The target is the chemotaxis protein CheW from Sphingomonadales: MPSLFLIAHIHGCRVAINSDQIESIVHVPDVIPVPHCDPRVAGLFALRSRVLTLIDSQYVVTGERRTLQRGCLAVVVEIAGHYFGLAVDKVEDVVPLSAEKIQQCIQPDSHWQSVVSETVEVGEQLVMILDPAKLVSREQLMAA

The starting design is a 73-residue minibinder: SRTRRALRLIRDYLFFMVDEMVDSDDAFERIDELIRRARRLLREMGMDDPAFMEDVRRELKEHHRELRRARRQ

Modelled complex:
């Protein structure tokens, strides 16, 4: 029985995100900077009547910050009752992927190791499955 | 529900695709193709909602018209 996945890009790499974890895909209207916060946090933005934390996904997987600007793409997820925007470079496709094509990731590079534990076959390529909860470690982000 | 999340994701994804069509002269044909593909995918997963997807098709075409109008300024 397949599950629906979003294929997106972070730092030029394809990632798969299970649709069960996605609330929406949005263009971020304004990014309000937050001083003295966890380096994973790019800022805050408003969506409907909520204020969400925008996560610099590139920083998480590379260790290099960048300024995320108005209009950037984010995948909105809910983790333990809190909403976050995960910045992505682009949205590529939405595809059904079968559970038998999912496997443990055996050789992630050091930055990706913290947020990826599984890969999935998409066609003849292995694509990393992003775990949104690992991008937004509650302990670190709650301190911000 | 899982079905509701999948339908919402498909809608959001399709709106993103239409944003990239603002200069396309065949945008309505491409929208119809995207809807057909999305419906086939949803049927294979047992999640098809023809009324919802028909609403999405209309919304996408109106969204494209709005983008074109904004470009003319």
């Amino acid at each position: 029985m397949p599950s629906l996945f979003l294929i997106a890009h972070i730092h030029g790499c394809r990632v798969a995100i299970n649709s069960d974890q996605i609330e929406s895909i949005v263009h971020v209207p304004d990014v309000i900077p937050v001083p003295h916060c966890d380096p994973r946090v790019a800022g805050l933005f408003a969506l409907r009547s909520r204020v969400l934390t925008l996560i610099d996904s590139q920083y998480v997987v590379t260790g290099e910050r960048r300024t995320l600007q108005r209009g950037c793409l984010a995948v909105v997820v809910e983790i333990a009752g809190h909403y976050f925007g995960l910045a992505v470079d682009k949205v590529e496709d939405v595809v059904p992927l079968s559970a038998e094509k999912i496997q443990q990731c055996i050789q992630p590079d050091s930055h990706w190791q913290s947020v990826v534990s599984e890969t999935v076959e998409v066609g003849e390529q292995l694509v990393m499955i992003l775990d949104p909860a690992k991008l937004v470690s509650r302990e670190q982000l709650m301190a911000a | 529900s899982r079905t509701r999340r999948a339908l919402r994701l498909i809608r959001d994804y399709l709106f993103f695709m239409v944003d990239e069509m603002v200069d396309s002269d065949d945008a309505f044909e491409r929208i119809d193709e995207l809807i057909r593909r999305a419906r086939r995918l949803l049927r294979e997963m047992g999640m098809d909602d023809p009324a919802f997807m028909e609403d999405v098709r209309r919304e996408l075409k109106e969204h494209h018209r709005e983008l074109r109008r904004a470009r003319r300024q």

The site lies mostly on CheW's strands, with nonpolar residues such as L4, I25, V94 and P96 alongside acidic D20, E23 and D93. The binder's first helix supplies most contacts, and its second adds R37, L41 and M45. All structures and binding outcomes here are predictions from modeled complexes, not measurements. Each trial mutates the best design so far, called the parent.

## Trial 1: L9->Y + M45->Y

Binder L9 rests against target S19, I22, I25 and V94, and binder M45 against target P2, S3, L4 and P96. Is L9->Y + M45->Y an upgrade?

No, it is a large predicted downgrade, with no reliable pose. The rings may be too bulky, though this trial cannot separate their effects.

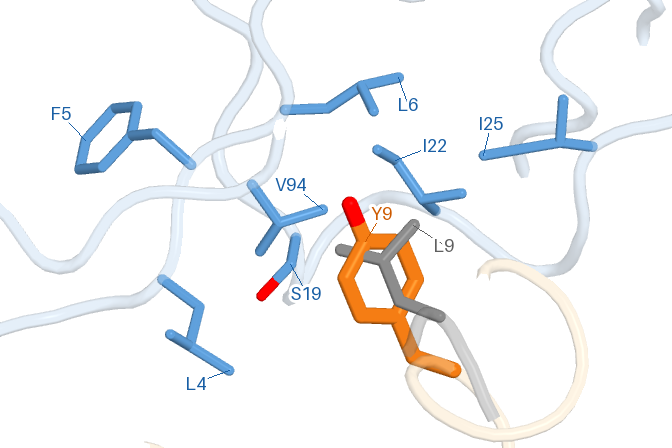
L9->Y near target S19, I22, I25 and V94, with the old side chain gray, the new one orange and target residues blue. Each close-up shows one of several predicted models, with close polar atoms joined by dashes; some don't hold up in repeat predictions, and the text doesn't count them.

## Trial 2: D12->Q

Binder D12 touches target S24 and I25, hydrogen-bonding to the latter's backbone. Does D12->Q make the binder stick better?

Yes, predicted binding improves, and this becomes the parent. Q12 keeps only the S24 contact, while binder A6 and L9 now reach target L4. Removing a negative charge near target E23 may outweigh the lost hydrogen bond.

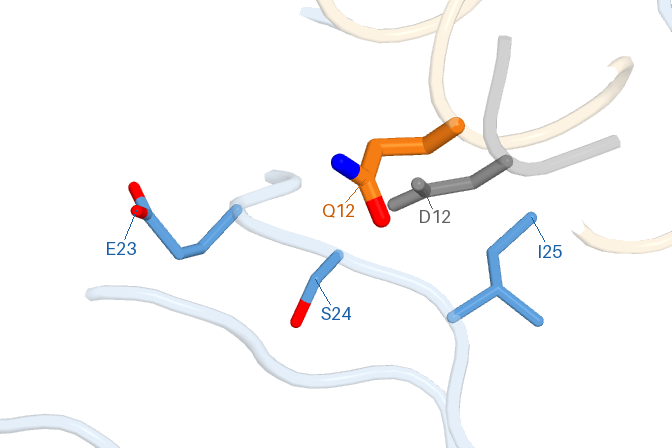
D12->Q beside target E23, S24 and I25.

## Trial 3: E20->D + M45->R

Binder E20 grazes target H27, while binder M45 sits among target P2, S3, L4 and P96. Could E20->D + M45->R give a tighter hold?

No, the modeled hold is far looser. Binder D20 makes no lasting contact, and R45 meets target M1, L4 and P96. A charge probably suits this largely nonpolar patch poorly, but either mutation could contribute.

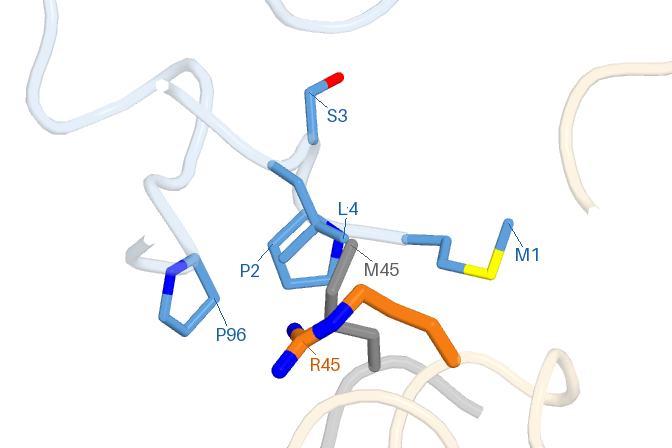
M45->R among target M1, P2, S3, L4 and P96.

## Trial 4: E44->W

E44, on the binder's second helix, only brushes target P2 and P96. Is E44->W harmful or helpful?

Very harmful, the prediction says. W44 lies against both prolines, but binder A6, R8 and L9 each lose a contact. The large ring may shift the first helix out of place.

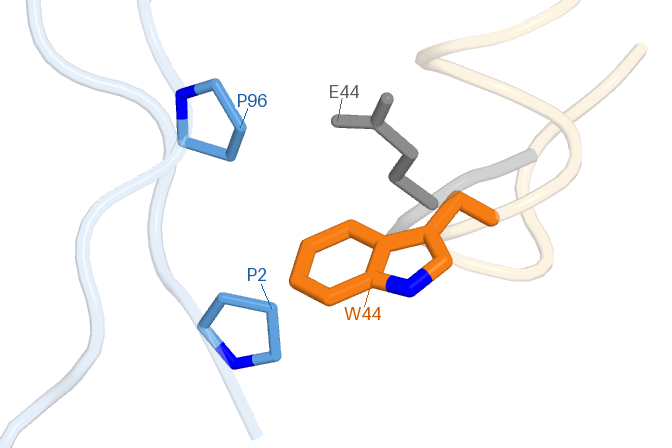
E44->W beside target P2 and P96.

## Trial 5: M45->F

Binder M45 spans target P2, S3, L4 and P96. Is M45->F an upgrade over the parent?

No, it is a steep computed downgrade. F45 keeps the prolines but loses S3 and L4. A rigid ring seems unable to reach where flexible methionine does.

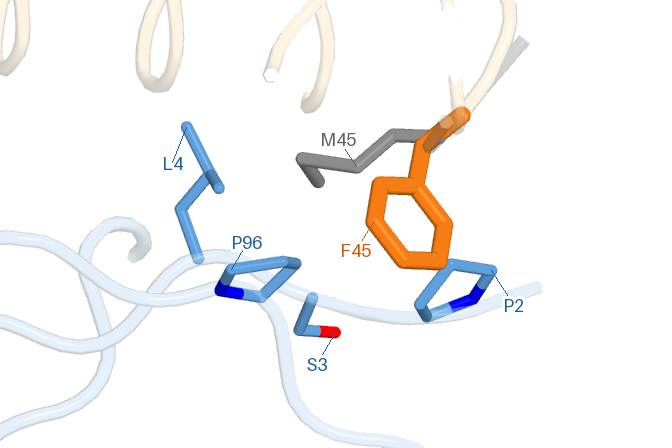
M45->F with target P2, S3, L4 and P96.

## Trial 6: M45->Y

The parent's M45 touches target S3 and L4 as well as P2 and P96. Does M45->Y alone help the binder stick?

No, predicted binding is far worse. Like phenylalanine, tyrosine touches only the prolines, suggesting that the ring's shape is the trouble more than its hydroxyl.

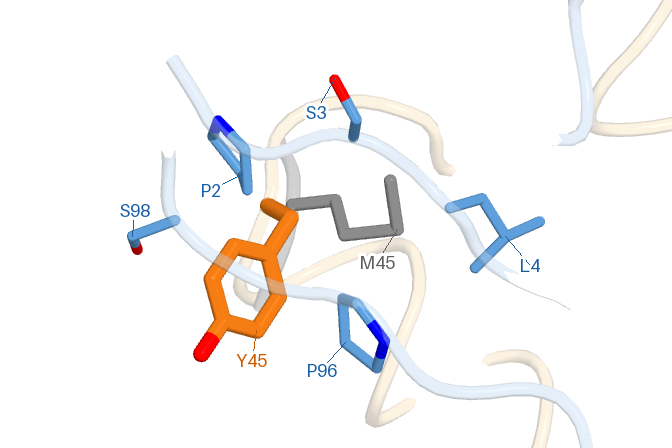
M45->Y with target P2, S3, L4, P96 and S98.

## Trial 7: Q12->F

Binder Q12 leans on target S24. Could Q12->F tighten the hold?

No, a looser hold is predicted. F12 touches target S24 and I25, and binder R5 gains a salt bridge to target E23, so the contacts do not explain the decline.

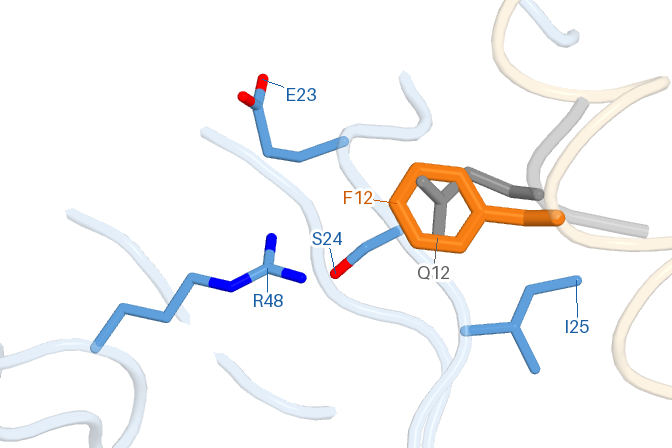
Q12->F near target E23, S24, I25 and R48.

## Trial 8: R8->F + E44->L

Binder R8 forms a salt bridge with target E23, and binder E44 skims target P2 and P96. Is R8->F + E44->L harmful or helpful?

Very harmful, apparently: the prediction settles on no dependable pose. Phenylalanine cannot pair with E23's charge, a plausible cause, though the share due to L44 is unknown.

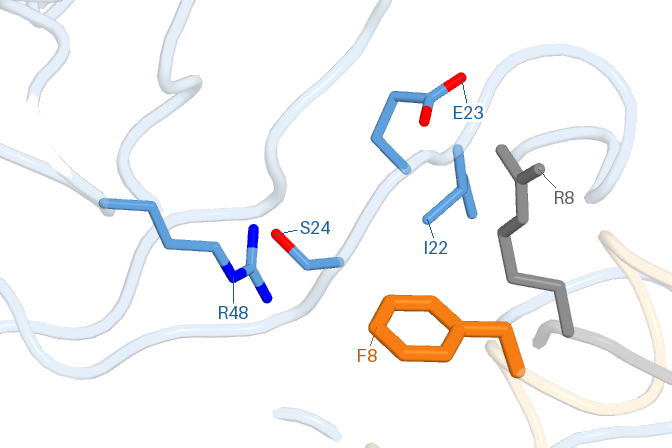
R8->F near target I22, E23, S24 and R48.

## Trial 9: Y13->W + R37->K

Binder Y13 covers target V91, D93 and V94, and binder R37 pairs with that same aspartate. Is Y13->W + R37->K an upgrade?

No, it is a large modeled downgrade. K37 keeps the salt bridge, while W13 loses V91. Tryptophan may fit this surface less well, but lysine cannot be cleared.

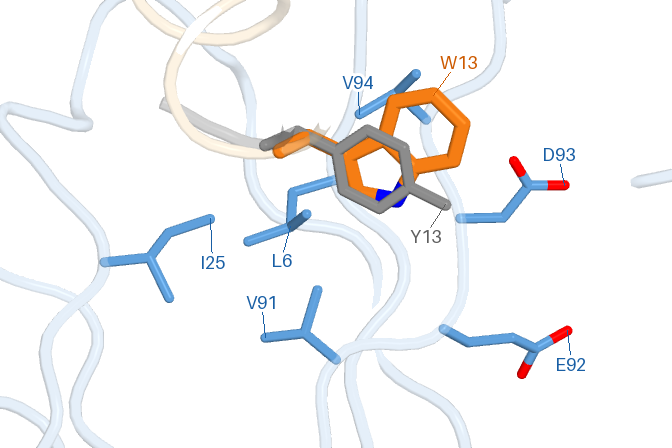
Y13->W against target V91, D93 and V94.

## Trial 10: A6->N

Binder A6 sits against target L4. Would you expect A6->N to make the binder stick better?

It makes predicted binding worse, although N6 still touches L4 and adds hydrogen bonds to its backbone and to target S19. Those bonds may not repay the cost of stripping water from the amide.

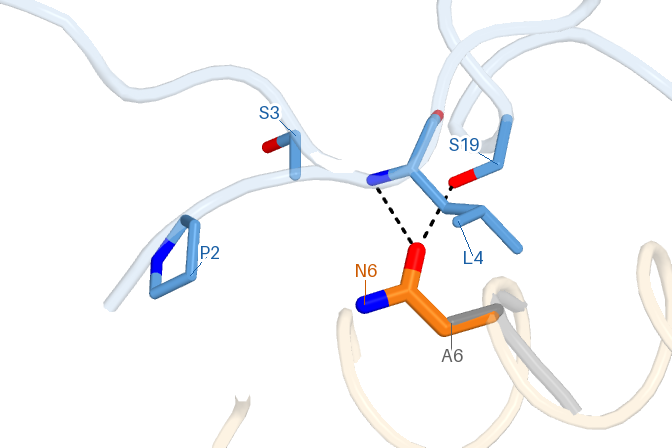
A6->N near target P2, S3, L4 and S19.

## Trial 11: L9->K

Binder L9 nestles among target L4, L6, S19, I22 and V94. Could L9->K give a tighter hold?

No, the expected hold is far looser, and no trustworthy pose emerges. Burying a charge among these mostly nonpolar residues is probably costly.

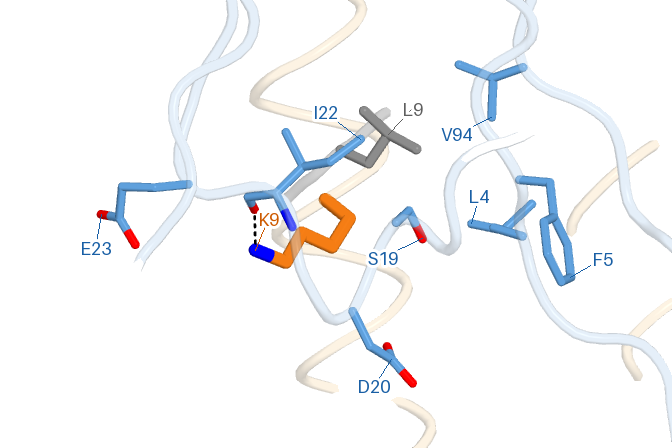
L9->K among target L4, S19, I22 and V94.

## Trial 12: L41->M

Binder L41 contacts target P96. Is L41->M harmful or helpful?

Neither, by the prediction, so the parent stays. M41 keeps P96 and also reaches target V94, suggesting that extra nonpolar contact here adds little.

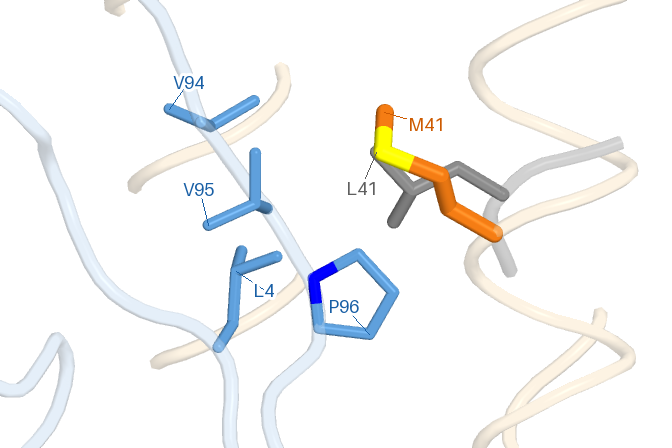
L41->M near target L4, V94, V95 and P96.

## Trial 13: Q12->R + E44->P

Binder Q12 touches target S24, while binder E44 hardly reaches target P2 and P96. Is Q12->R + E44->P an upgrade?

No, it is a major predicted downgrade. R12 keeps S24 and bonds to target E23's side chain and backbone, but approaches the target's positive R48. P44 has no stable contact. Charge repulsion, proline distorting the second helix, or both could be responsible.

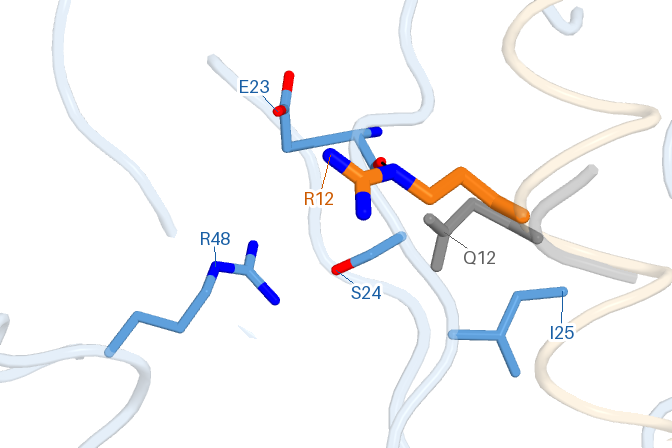
Q12->R near target E23, S24, I25 and R48.

## Trial 14: L41->V

The parent's L41 rests on target P96. Does L41->V make the binder stick better?

No, computed binding stays roughly where it was, and the parent is kept. V41 still touches P96, now joined by binder E44. A smaller nonpolar side chain seems sufficient.

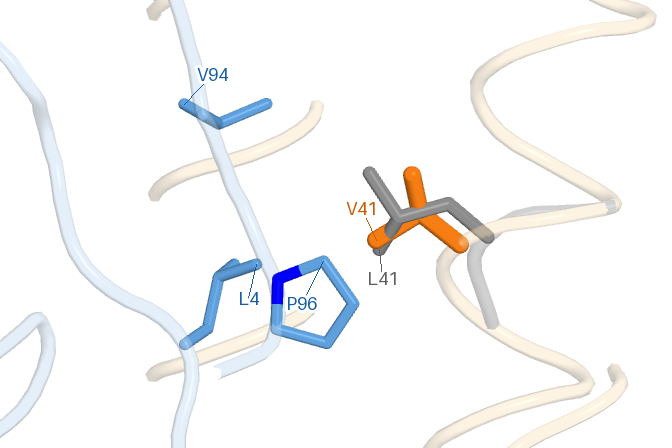
L41->V near target L4, V94 and P96.

## Trial 15: R5->H + R37->K

Binder R5 touches target D20 and forms a salt bridge with target E78, as binder R37 does with target D93. Could R5->H + R37->K tighten the hold?

No, the predicted hold is far looser. K37 keeps its bridge, H5 instead hydrogen-bonds to the backbone of target S19 and I22, and binder L9 loses target L6 and V94. Losing R5's charge may matter, but R37->K also appears in trial 9 and could contribute to both declines.

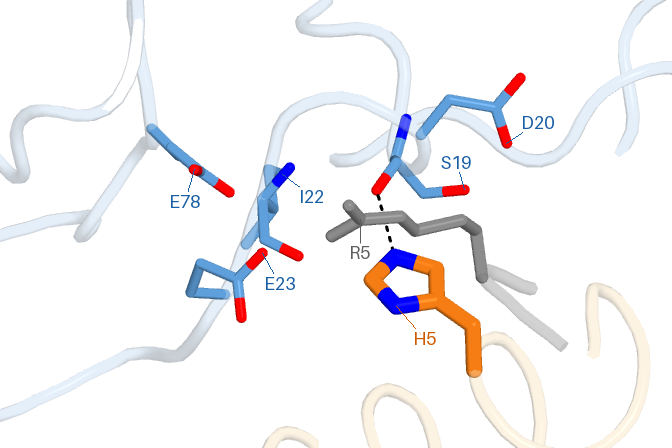
R5->H near target S19, D20, I22, E23 and E78.

## Trial 16: R8->L

Binder R8 lies along target E23 and pairs with its charge. Is R8->L harmful or helpful?

Very harmful, according to the prediction. L8 finds no lasting contact, probably because a short nonpolar side chain offers this acidic spot little.

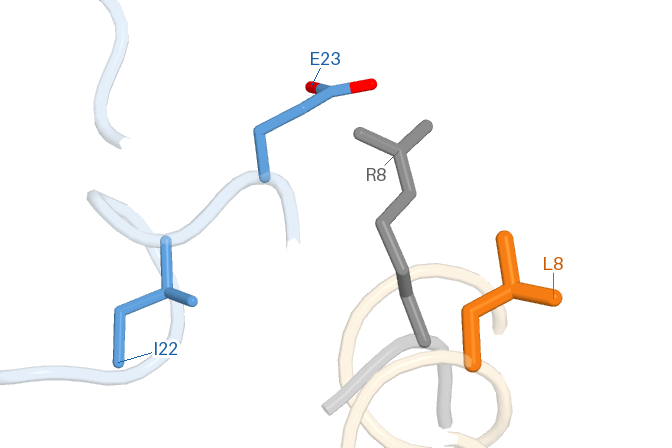
R8->L beside target I22 and E23.

## Trial 17: F16->V + L41->V

Binder F16 covers target I25, L73 and V91, and binder L41 meets target P96. Is F16->V + L41->V an upgrade?

Yes, it is a predicted upgrade, and both mutations enter the parent. V16 touches only L73, and V41 keeps P96. Binder L9 regains target I25, while binder R5 bonds to target I22's backbone and takes over the bridge to target E23 from binder R8. Since L41->V alone changes little, F16->V probably drives the gain, alone or in combination, perhaps by letting the first helix settle differently.

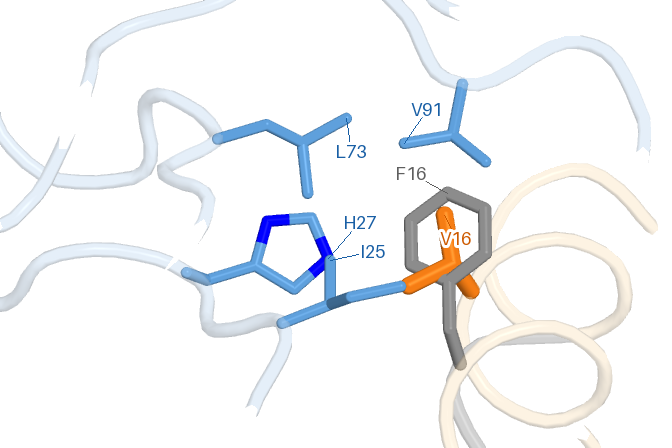
F16->V near target I25, H27, L73 and V91.

## Trial 18: D19->S

Binder D19 hydrogen-bonds to target H27. Does D19->S help the binder stick?

No, modeled binding is about the same, so the parent stays. The serine only grazes H27, suggesting that the hydrogen bond contributes little.

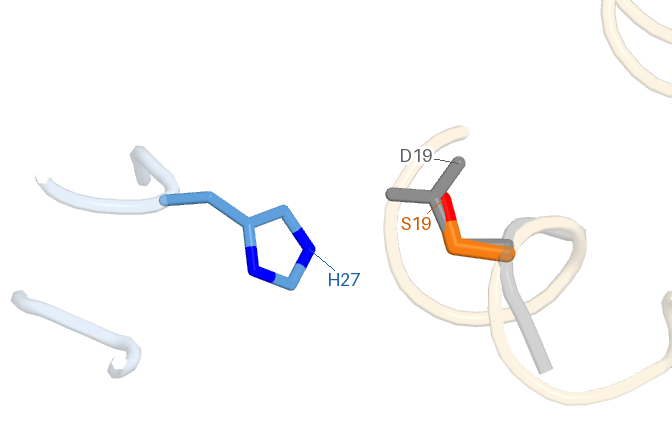
D19->S beside target H27.

## What CheW wants from a binder

The best design carries D12->Q + F16->V + L41->V and is predicted to bind far better than the start, with a confidently modeled interface: SRTRRALRLIRQYLFVMVDEMVDSDDAFERIDELIRRARRVLREMGMDDPAFMEDVRRELKEHHRELRRARRQ

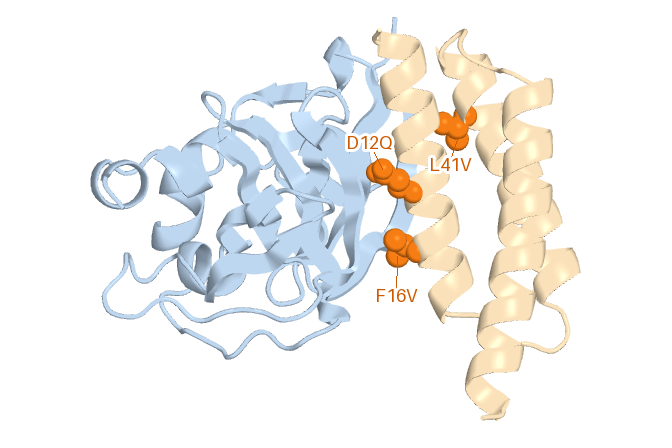
The final complex, with the target pale blue, the binder pale orange and side chains that differ from the start as orange spheres.

The predictions favor a nonpolar core of well-fitted side chains: binder L9 against target I22 and I25, binder I10 against target L4 and V94, and flexible binder M45 between target L4 and P96. Binder Y13 covers target V91 and V94. Around this core they favor keeping binder arginines 5, 8 and 37 near the target's acids, although R8 has no steady contact in the final model, and positions 5, 13 and 37 are changed only in pairs.

On the binder, they also prefer glutamine to aspartate or phenylalanine at 12, and valine to phenylalanine at 16, at least alongside V41. Position 41 accepts leucine, methionine or valine, and 19 tolerates serine. They disfavor rings at 45, lysine at 9, leucine at 8, asparagine at 6 and tryptophan at 44. On this surface, added contacts alone are a poor guide to better predicted binding.